# Side-chain swaps in a nanobody against an archaeal PIN domain protein

The target is an archaeal PIN domain-containing protein, or possibly one domain of it: MTDYYVFDTYALIEIIKGNENYLPYTNSRIVITSFILAELCYLSIRLYGNKKAYEYVDKYSGFVKGINKEIIKDAMNFRYTNIKKKMSIADCIGYILAKKLSIKFLTGDKEFKNLPNVEFVK

The starting nanobody, numbered sequentially like the target: EVQLVESGGGLVQPGRSLTLSCAASGFTVSEYIMGWYRQAPGKQRELVAAIEGGRLSYADSVKGRFTISRDNAKNSIYLQMNSLRPEDTALYYCAAWDTKDADVYWGQGTQVTVSS

All structures and binding effects here come from computation rather than experiment.

## Trial 1: Glu52Asp and Lys100Trp

Problem: What do Glu52Asp in the binder's CDR2 loop and Lys100Trp in CDR3 do?

Solution: They are predicted to be severely damaging, so the starting nanobody remains the working design. Glu52 hydrogen-bonds to target Tyr4, and Lys100 grazes target Gly66 and Ile67, but the variant has no reliable placement. Aspartate may be too short, though either swap could be responsible.

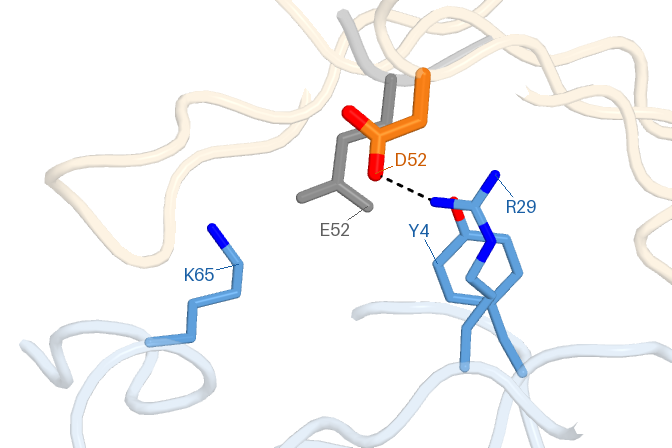
Glu52Asp beside target Tyr4, Arg29 and Lys65, with the old side chain gray, the new one orange and target residues blue. In every panel, a dashed line is a polar contact in that particular model; the text follows the consensus of the predictions, so the two can differ.

## Trial 2: Tyr58Lys and Asp103Pro

Problem: How does Tyr58Lys in CDR2 fare with Asp103Pro in CDR3?

Solution: Heavy damage is predicted, with no convincing complex. Tyr58 only brushes target Thr2, whereas Asp103 hydrogen-bonds to target Asn68. Proline's side chain cannot make that bond and may distort the loop.

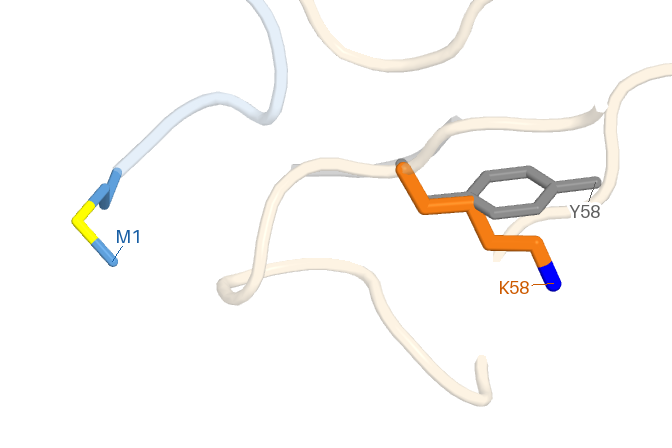
Tyr58Lys beside target Met1.

## Trial 3: Tyr32Ala and Asp101Thr

Problem: What follows from Tyr32Ala in CDR1 and Asp101Thr in CDR3?

Solution: The pair is predicted to be tolerated, about level with the working design, and is not kept. Position 32 makes no lasting contact either way. Threonine preserves aspartate's backbone hydrogen bonds to target Asn68, which plausibly need no particular side chain.

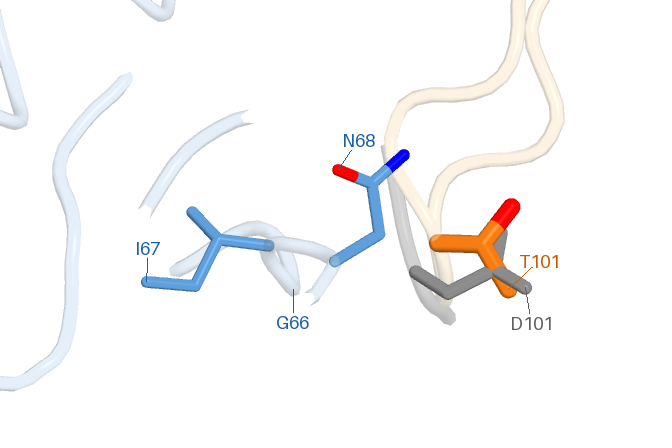
Asp101Thr near target Gly66, Ile67 and Asn68.

## Trial 4: Ala59His and Ala102Lys

Problem: What if two alanines grow, through Ala59His in CDR2 and Ala102Lys in CDR3?

Solution: This is predicted to be very damaging, leaving the binder's position uncertain. Ala59 skims target Asp3, while Ala102 lies by target Ile67, Ile71 and Leu97, a hydrophobic patch that probably disfavors a long, charged lysine.

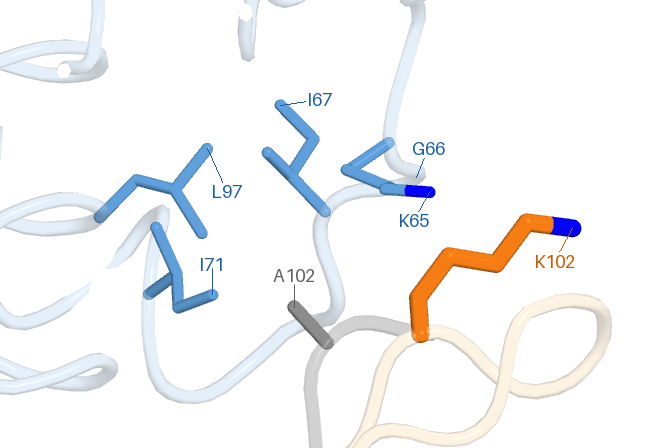
Ala102Lys with target Lys65, Gly66, Ile67, Ile71 and Leu97.

## Trial 5: Arg55Tyr, Ala59Val and Ala102Tyr

Problem: How do CDR2 swaps Arg55Tyr and Ala59Val combine with Ala102Tyr?

Solution: Together they are predicted to be severely damaging. Replacing Arg55 removes a positive charge beside target Arg29, yet no dependable complex emerges. Crowding at binder position 102 is one possible cause.

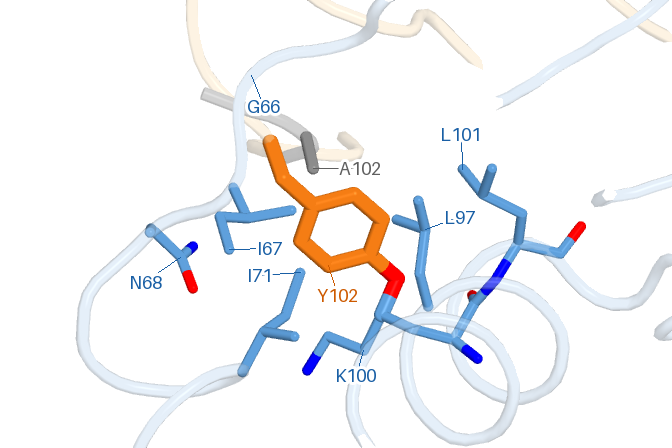
Ala102Tyr with target Gly66, Ile67, Asn68, Ile71, Leu97, Lys100 and Leu101.

## Trial 6: Tyr32Met and Asp101Thr

Problem: What happens when Tyr32Met accompanies Asp101Thr?

Solution: The pair is predicted to be advantageous and enters the working design. Thr101 keeps a backbone hydrogen bond to target Asn68, Ala102 settles against target Ile67, and Val104 eases off target Leu101. Only residue 32 differs from trial 3, but it has no steady contact to explain methionine's advantage.

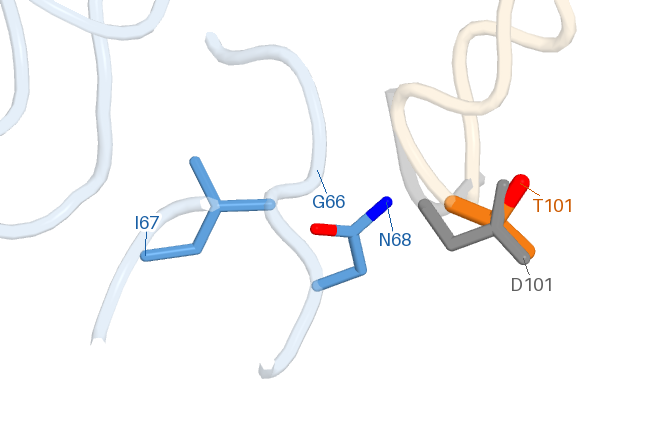
Asp101Thr alongside target Gly66, Ile67 and Asn68.

## Trial 7: Lys100Trp and Thr101Asp

Problem: What does Lys100Trp do alongside the reversal Thr101Asp?

Solution: The prediction is severe damage, with no trustworthy placement. Beforehand, Lys100 grazes the target and Thr101's backbone bonds to target Asn68. Since the starting design accommodates Asp101, the bulky tryptophan seems the likelier cause.

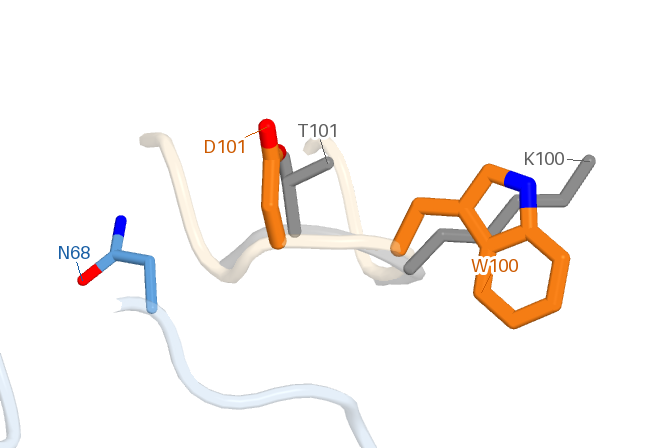
Thr101Asp and Lys100Trp near target Asn68.

## Trial 8: Thr101Ser and Val104Tyr

Problem: How does CDR3 respond to Thr101Ser and Val104Tyr?

Solution: These swaps are predicted to be highly damaging. Tyr104 presses on target Leu101, which valine only brushes, but Ser101 and Asp103 lose hydrogen bonds to target Asn68, and Trp97 leaves target Tyr4. The larger ring may displace the loop, outweighing new contacts such as Ala102's with target Asn68.

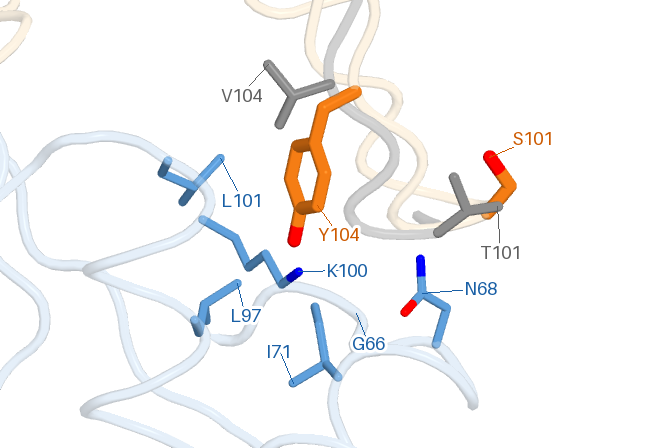
Val104Tyr and Thr101Ser with target Gly66, Asn68, Ile71, Leu97, Lys100 and Leu101.

## Trial 9: Glu52Ile and Tyr58Lys

Problem: What comes of Glu52Ile and Tyr58Lys, both in CDR2?

Solution: They are predicted to be severely damaging, and no clear binding mode remains. Tyr58 makes only glancing contacts, but Glu52 hydrogen-bonds to target Tyr4 and forms a salt bridge with target Lys65. Nonpolar isoleucine can do neither, which probably contributes.

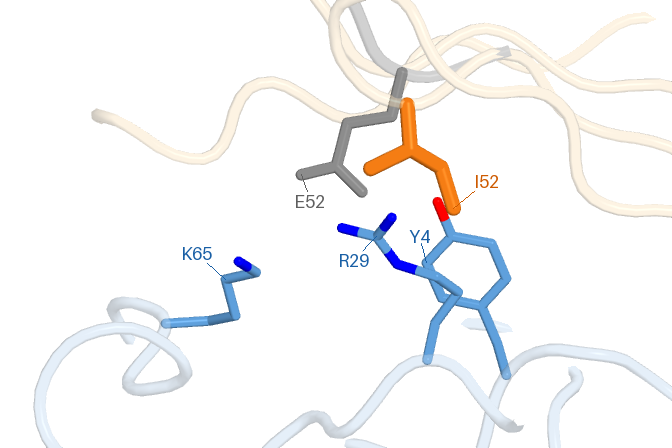
Glu52Ile overlaid on the working design's pose, with target Tyr4, Arg29 and Lys65.

## Trial 10: Glu31Asp and Ala102Gly

Problem: What if two side chains shrink, through Glu31Asp in CDR1 and Ala102Gly?

Solution: The change is predicted to be advantageous, and both swaps carry forward. Residue 31 stays off the interface. Gly102 trades alanine's packing against target Ile67 for a backbone hydrogen bond to target Asn68, whose backbone now pairs with Thr101's, though Trp97 slips off target Tyr4. Losing the methyl group may let the loop lie closer.

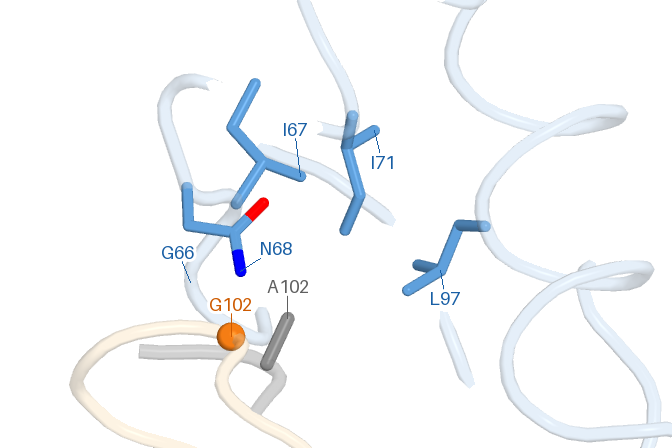
Ala102Gly with target Gly66, Ile67, Asn68, Ile71 and Leu97.

## Trial 11: Ala59Tyr and Gly102Trp

Problem: How do the aromatic swaps Ala59Tyr and Gly102Trp fare?

Solution: Severe damage is predicted, without a credible complex. Ala59 lightly touches target Met1 and Thr2, and Gly102's backbone bonds to target Asn68. That close approach probably leaves no room for tryptophan.

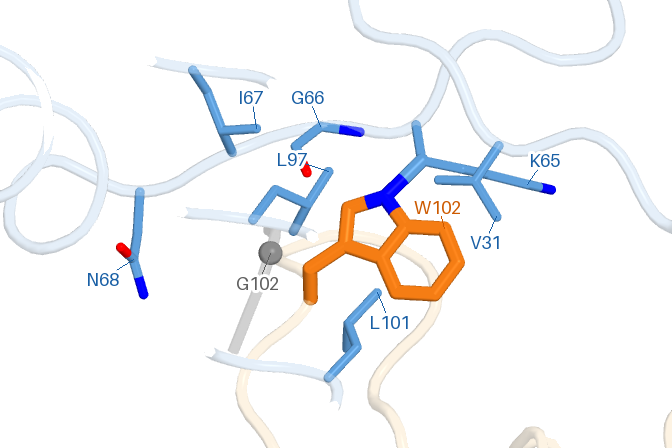
Gly102Trp with target Val31, Lys65 to Asn68, Leu97 and Leu101.

## Trial 12: Thr28Ala, Asp98Asn and Thr99Ser

Problem: What results from Thr28Ala in CDR1 with Asp98Asn and Thr99Ser in CDR3?

Solution: Predicted to be advantageous, the trio joins the working design. Residues 28 and 98 make no persistent contact, and Ser99, like threonine, rests on target Lys65 and pairs backbones with target Gly66. Elsewhere, Arg45 meets target Ser102, Ser57 hydrogen-bonds to target Arg29, and Trp97 regains target Tyr4. The benefit looks indirect, and no single swap can be credited.

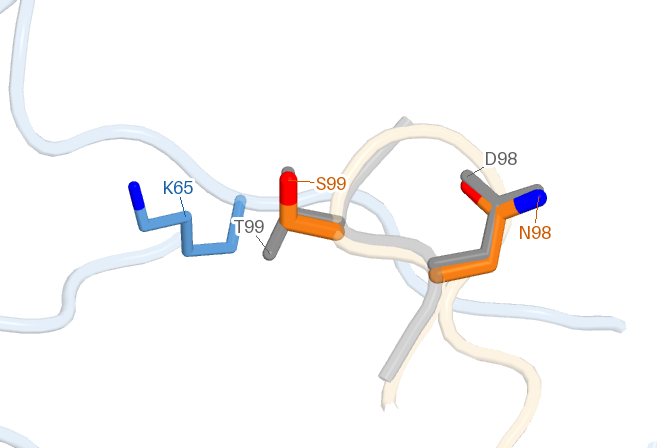
Thr99Ser and Asp98Asn near target Lys65.

## Trial 13: Ala50Ile and Arg55Gln

Problem: How does CDR2 take Ala50Ile and Arg55Gln?

Solution: The combination is predicted to be very damaging. Ile50 still lies against target Tyr4, and Gln55 adds a hydrogen bond to target Arg29. However, Trp97, Val104 and Arg45 lose their packing on target Tyr4, Leu101 and Ser102, respectively. Isoleucine's bulk may wedge the surfaces apart.

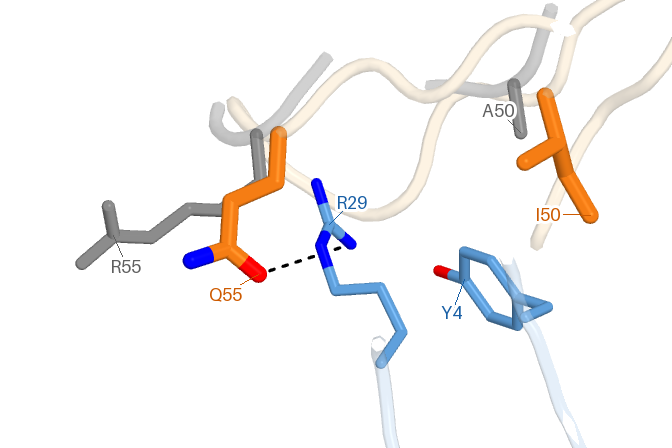
Arg55Gln and Ala50Ile beside target Tyr4 and Arg29.

## Trial 14: Glu52Thr and Thr101Ile

Problem: What is the effect of Glu52Thr with Thr101Ile?

Solution: It is predicted to be severely damaging, with no settled placement. Threonine at 52 is polar but uncharged, and probably too short to span target Tyr4 and Lys65. Ile101 might also disturb the backbone pairing with target Asn68.

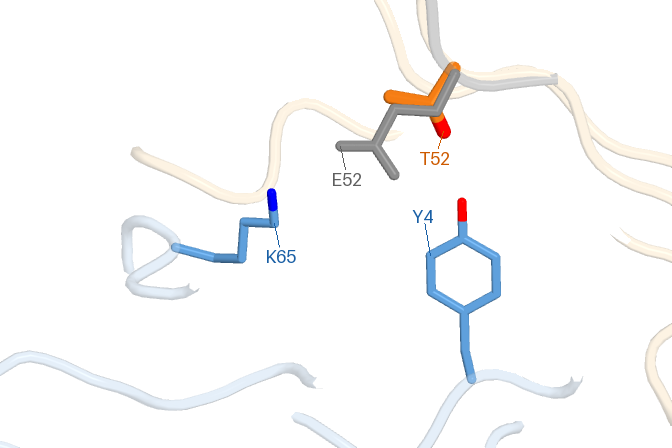
Glu52Thr overlaid on the working design's pose, with target Tyr4 and Lys65.

## Trial 15: Glu52Phe and Asp103Ile

Problem: What if Glu52Phe and Asp103Ile turn two acids hydrophobic?

Solution: Heavy damage is predicted, and the binder cannot be placed reliably. The new side chains cannot reproduce Glu52's polar links to target Tyr4 and Lys65 or Asp103's to target Asn68. Either loss could matter.

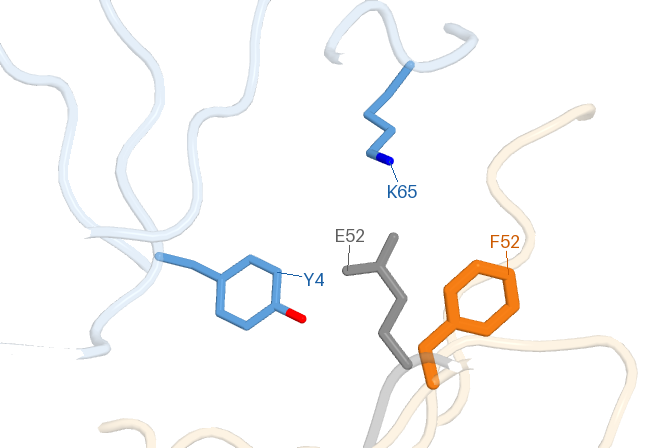
Glu52Phe superimposed on the working design's pose, with target Tyr4 and Lys65.

## Trial 16: Tyr58Arg and Asp103Tyr

Problem: Where do Tyr58Arg and Asp103Tyr lead?

Solution: They are predicted to be damaging. Residue 58 exchanges a backbone hydrogen bond to target Thr2 for packing on target Met1, and Tyr103 leans on target Asn68 without aspartate's bond. Binder Asp60 also nears target Asp3, so repulsion may add to the cost.

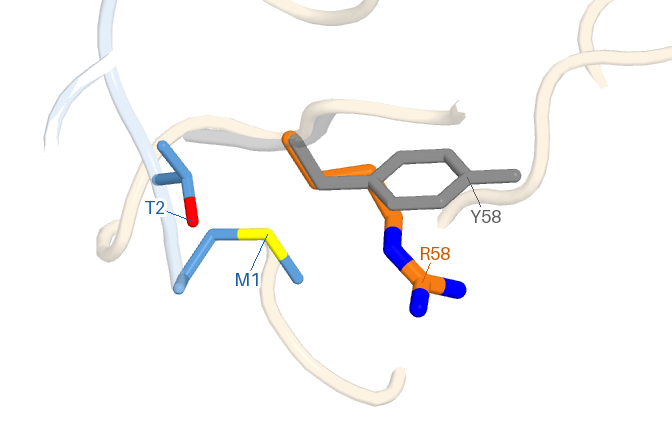
Tyr58Arg beside target Met1 and Thr2.

## Trial 17: Glu52Leu and Gly102Ser

Problem: How does Glu52Leu fare alongside Gly102Ser?

Solution: The pair is predicted to be highly damaging, yielding no well-defined complex. Leucine approaches glutamate's size but lacks the carboxylate that engages target Tyr4 and Lys65. Serine may also crowd the spot where glycine skims target Gly66 to Asn68.

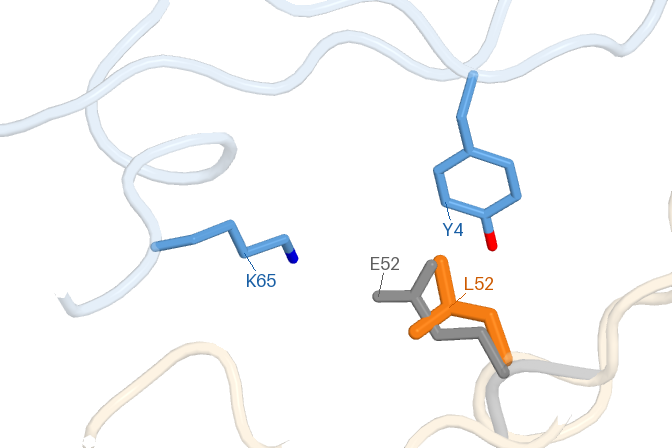
Glu52Leu laid onto the working design's pose, with target Tyr4 and Lys65.

## Trial 18: Thr101Tyr and Gly102Tyr

Problem: What do the neighboring swaps Thr101Tyr and Gly102Tyr bring?

Solution: They are predicted to be severely damaging. Tyr102 gains packing on target Val31, Lys65, Leu97 and Leu101 and a backbone bond to target Gly66. Yet residue 101 loses its pairing with target Asn68, Glu52 its salt bridge, and framework Tyr37 and Arg45 some packing. The rings apparently fit by shifting the binder.

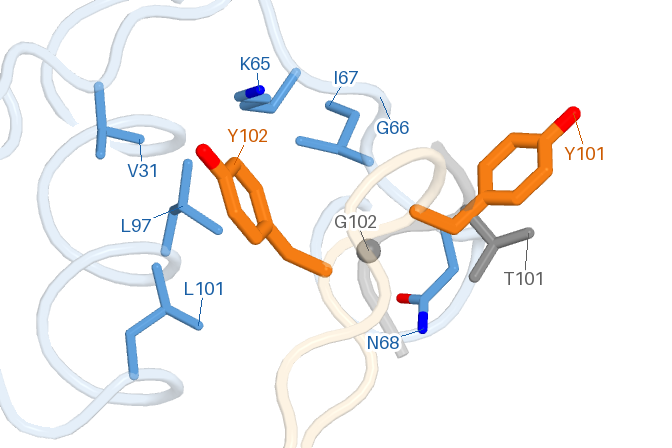
Gly102Tyr and Thr101Tyr with target Val31, Lys65 to Asn68, Leu97 and Leu101.

## Trial 19: Arg55Glu, Lys100Trp and Gly102Ser

Problem: What happens with Arg55Glu, Lys100Trp and Gly102Ser together?

Solution: The set is predicted to be damaging. Despite its complementary charge, Glu55 scarcely reaches target Arg29, where arginine packs, and Leu56 loses its backbone bond to that residue. Trp100 stays peripheral, and Ser102's new hydrogen bond to target Gly66 seems insufficient compensation.

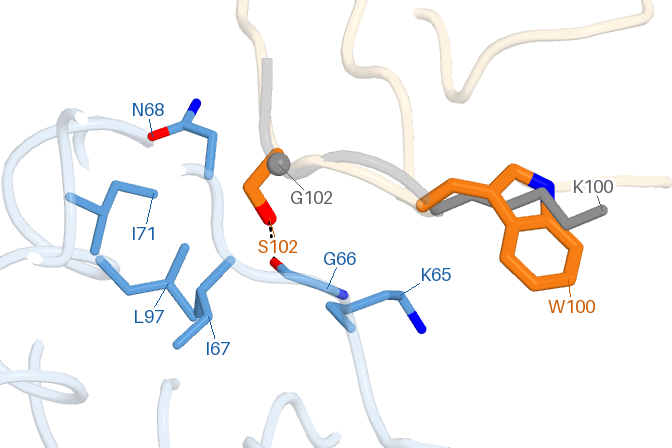
Gly102Ser and Lys100Trp with target Lys65 to Asn68, Ile71 and Leu97.

## What this target wants from a binder

The best design overall comes from trial 12: EVQLVESGGGLVQPGRSLTLSCAASGFAVSDMIMGWYRQAPGKQRELVAAIEGGRLSYADSVKGRFTISRDNAKNSIYLQMNSLRPEDTALYYCAAWNSKTGDVYWGQGTQVTVSS

It carries Thr28Ala, Glu31Asp, Tyr32Met, Asp98Asn, Thr99Ser, Asp101Thr and Ala102Gly. Together these are predicted to be highly advantageous over the start, with a confidently modelled interface.

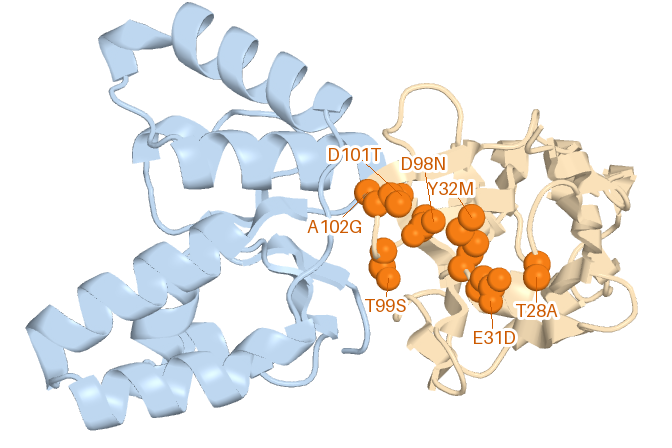
The final complex, with the target pale blue, the binder pale orange and side chains that differ from the start as orange spheres.

The predictions favor glutamate at binder position 52, long and charged enough to engage target Tyr4 and Lys65. Leu47, a small Ala50 and the aromatic Trp97 surround that tyrosine, while Arg55, Leu56 and Ser57 hold target Arg29. Tyr37, Trp97 and Val104 give target Leu101 nonpolar cover, and Arg45 meets target Ser102.

Along target Gly66 to Asn68, they favor compact CDR3 residues: Ser99 and Thr101 for backbone pairing, glycine at 102, and a hydrogen-bonding aspartate at 103.

They disfavor replacing Glu52 or Asp103 and adding bulk at binder positions 50, 102 or 104, although each warning rests on combined swaps. Here, new packing is generally not predicted to repay the loss of established polar contacts.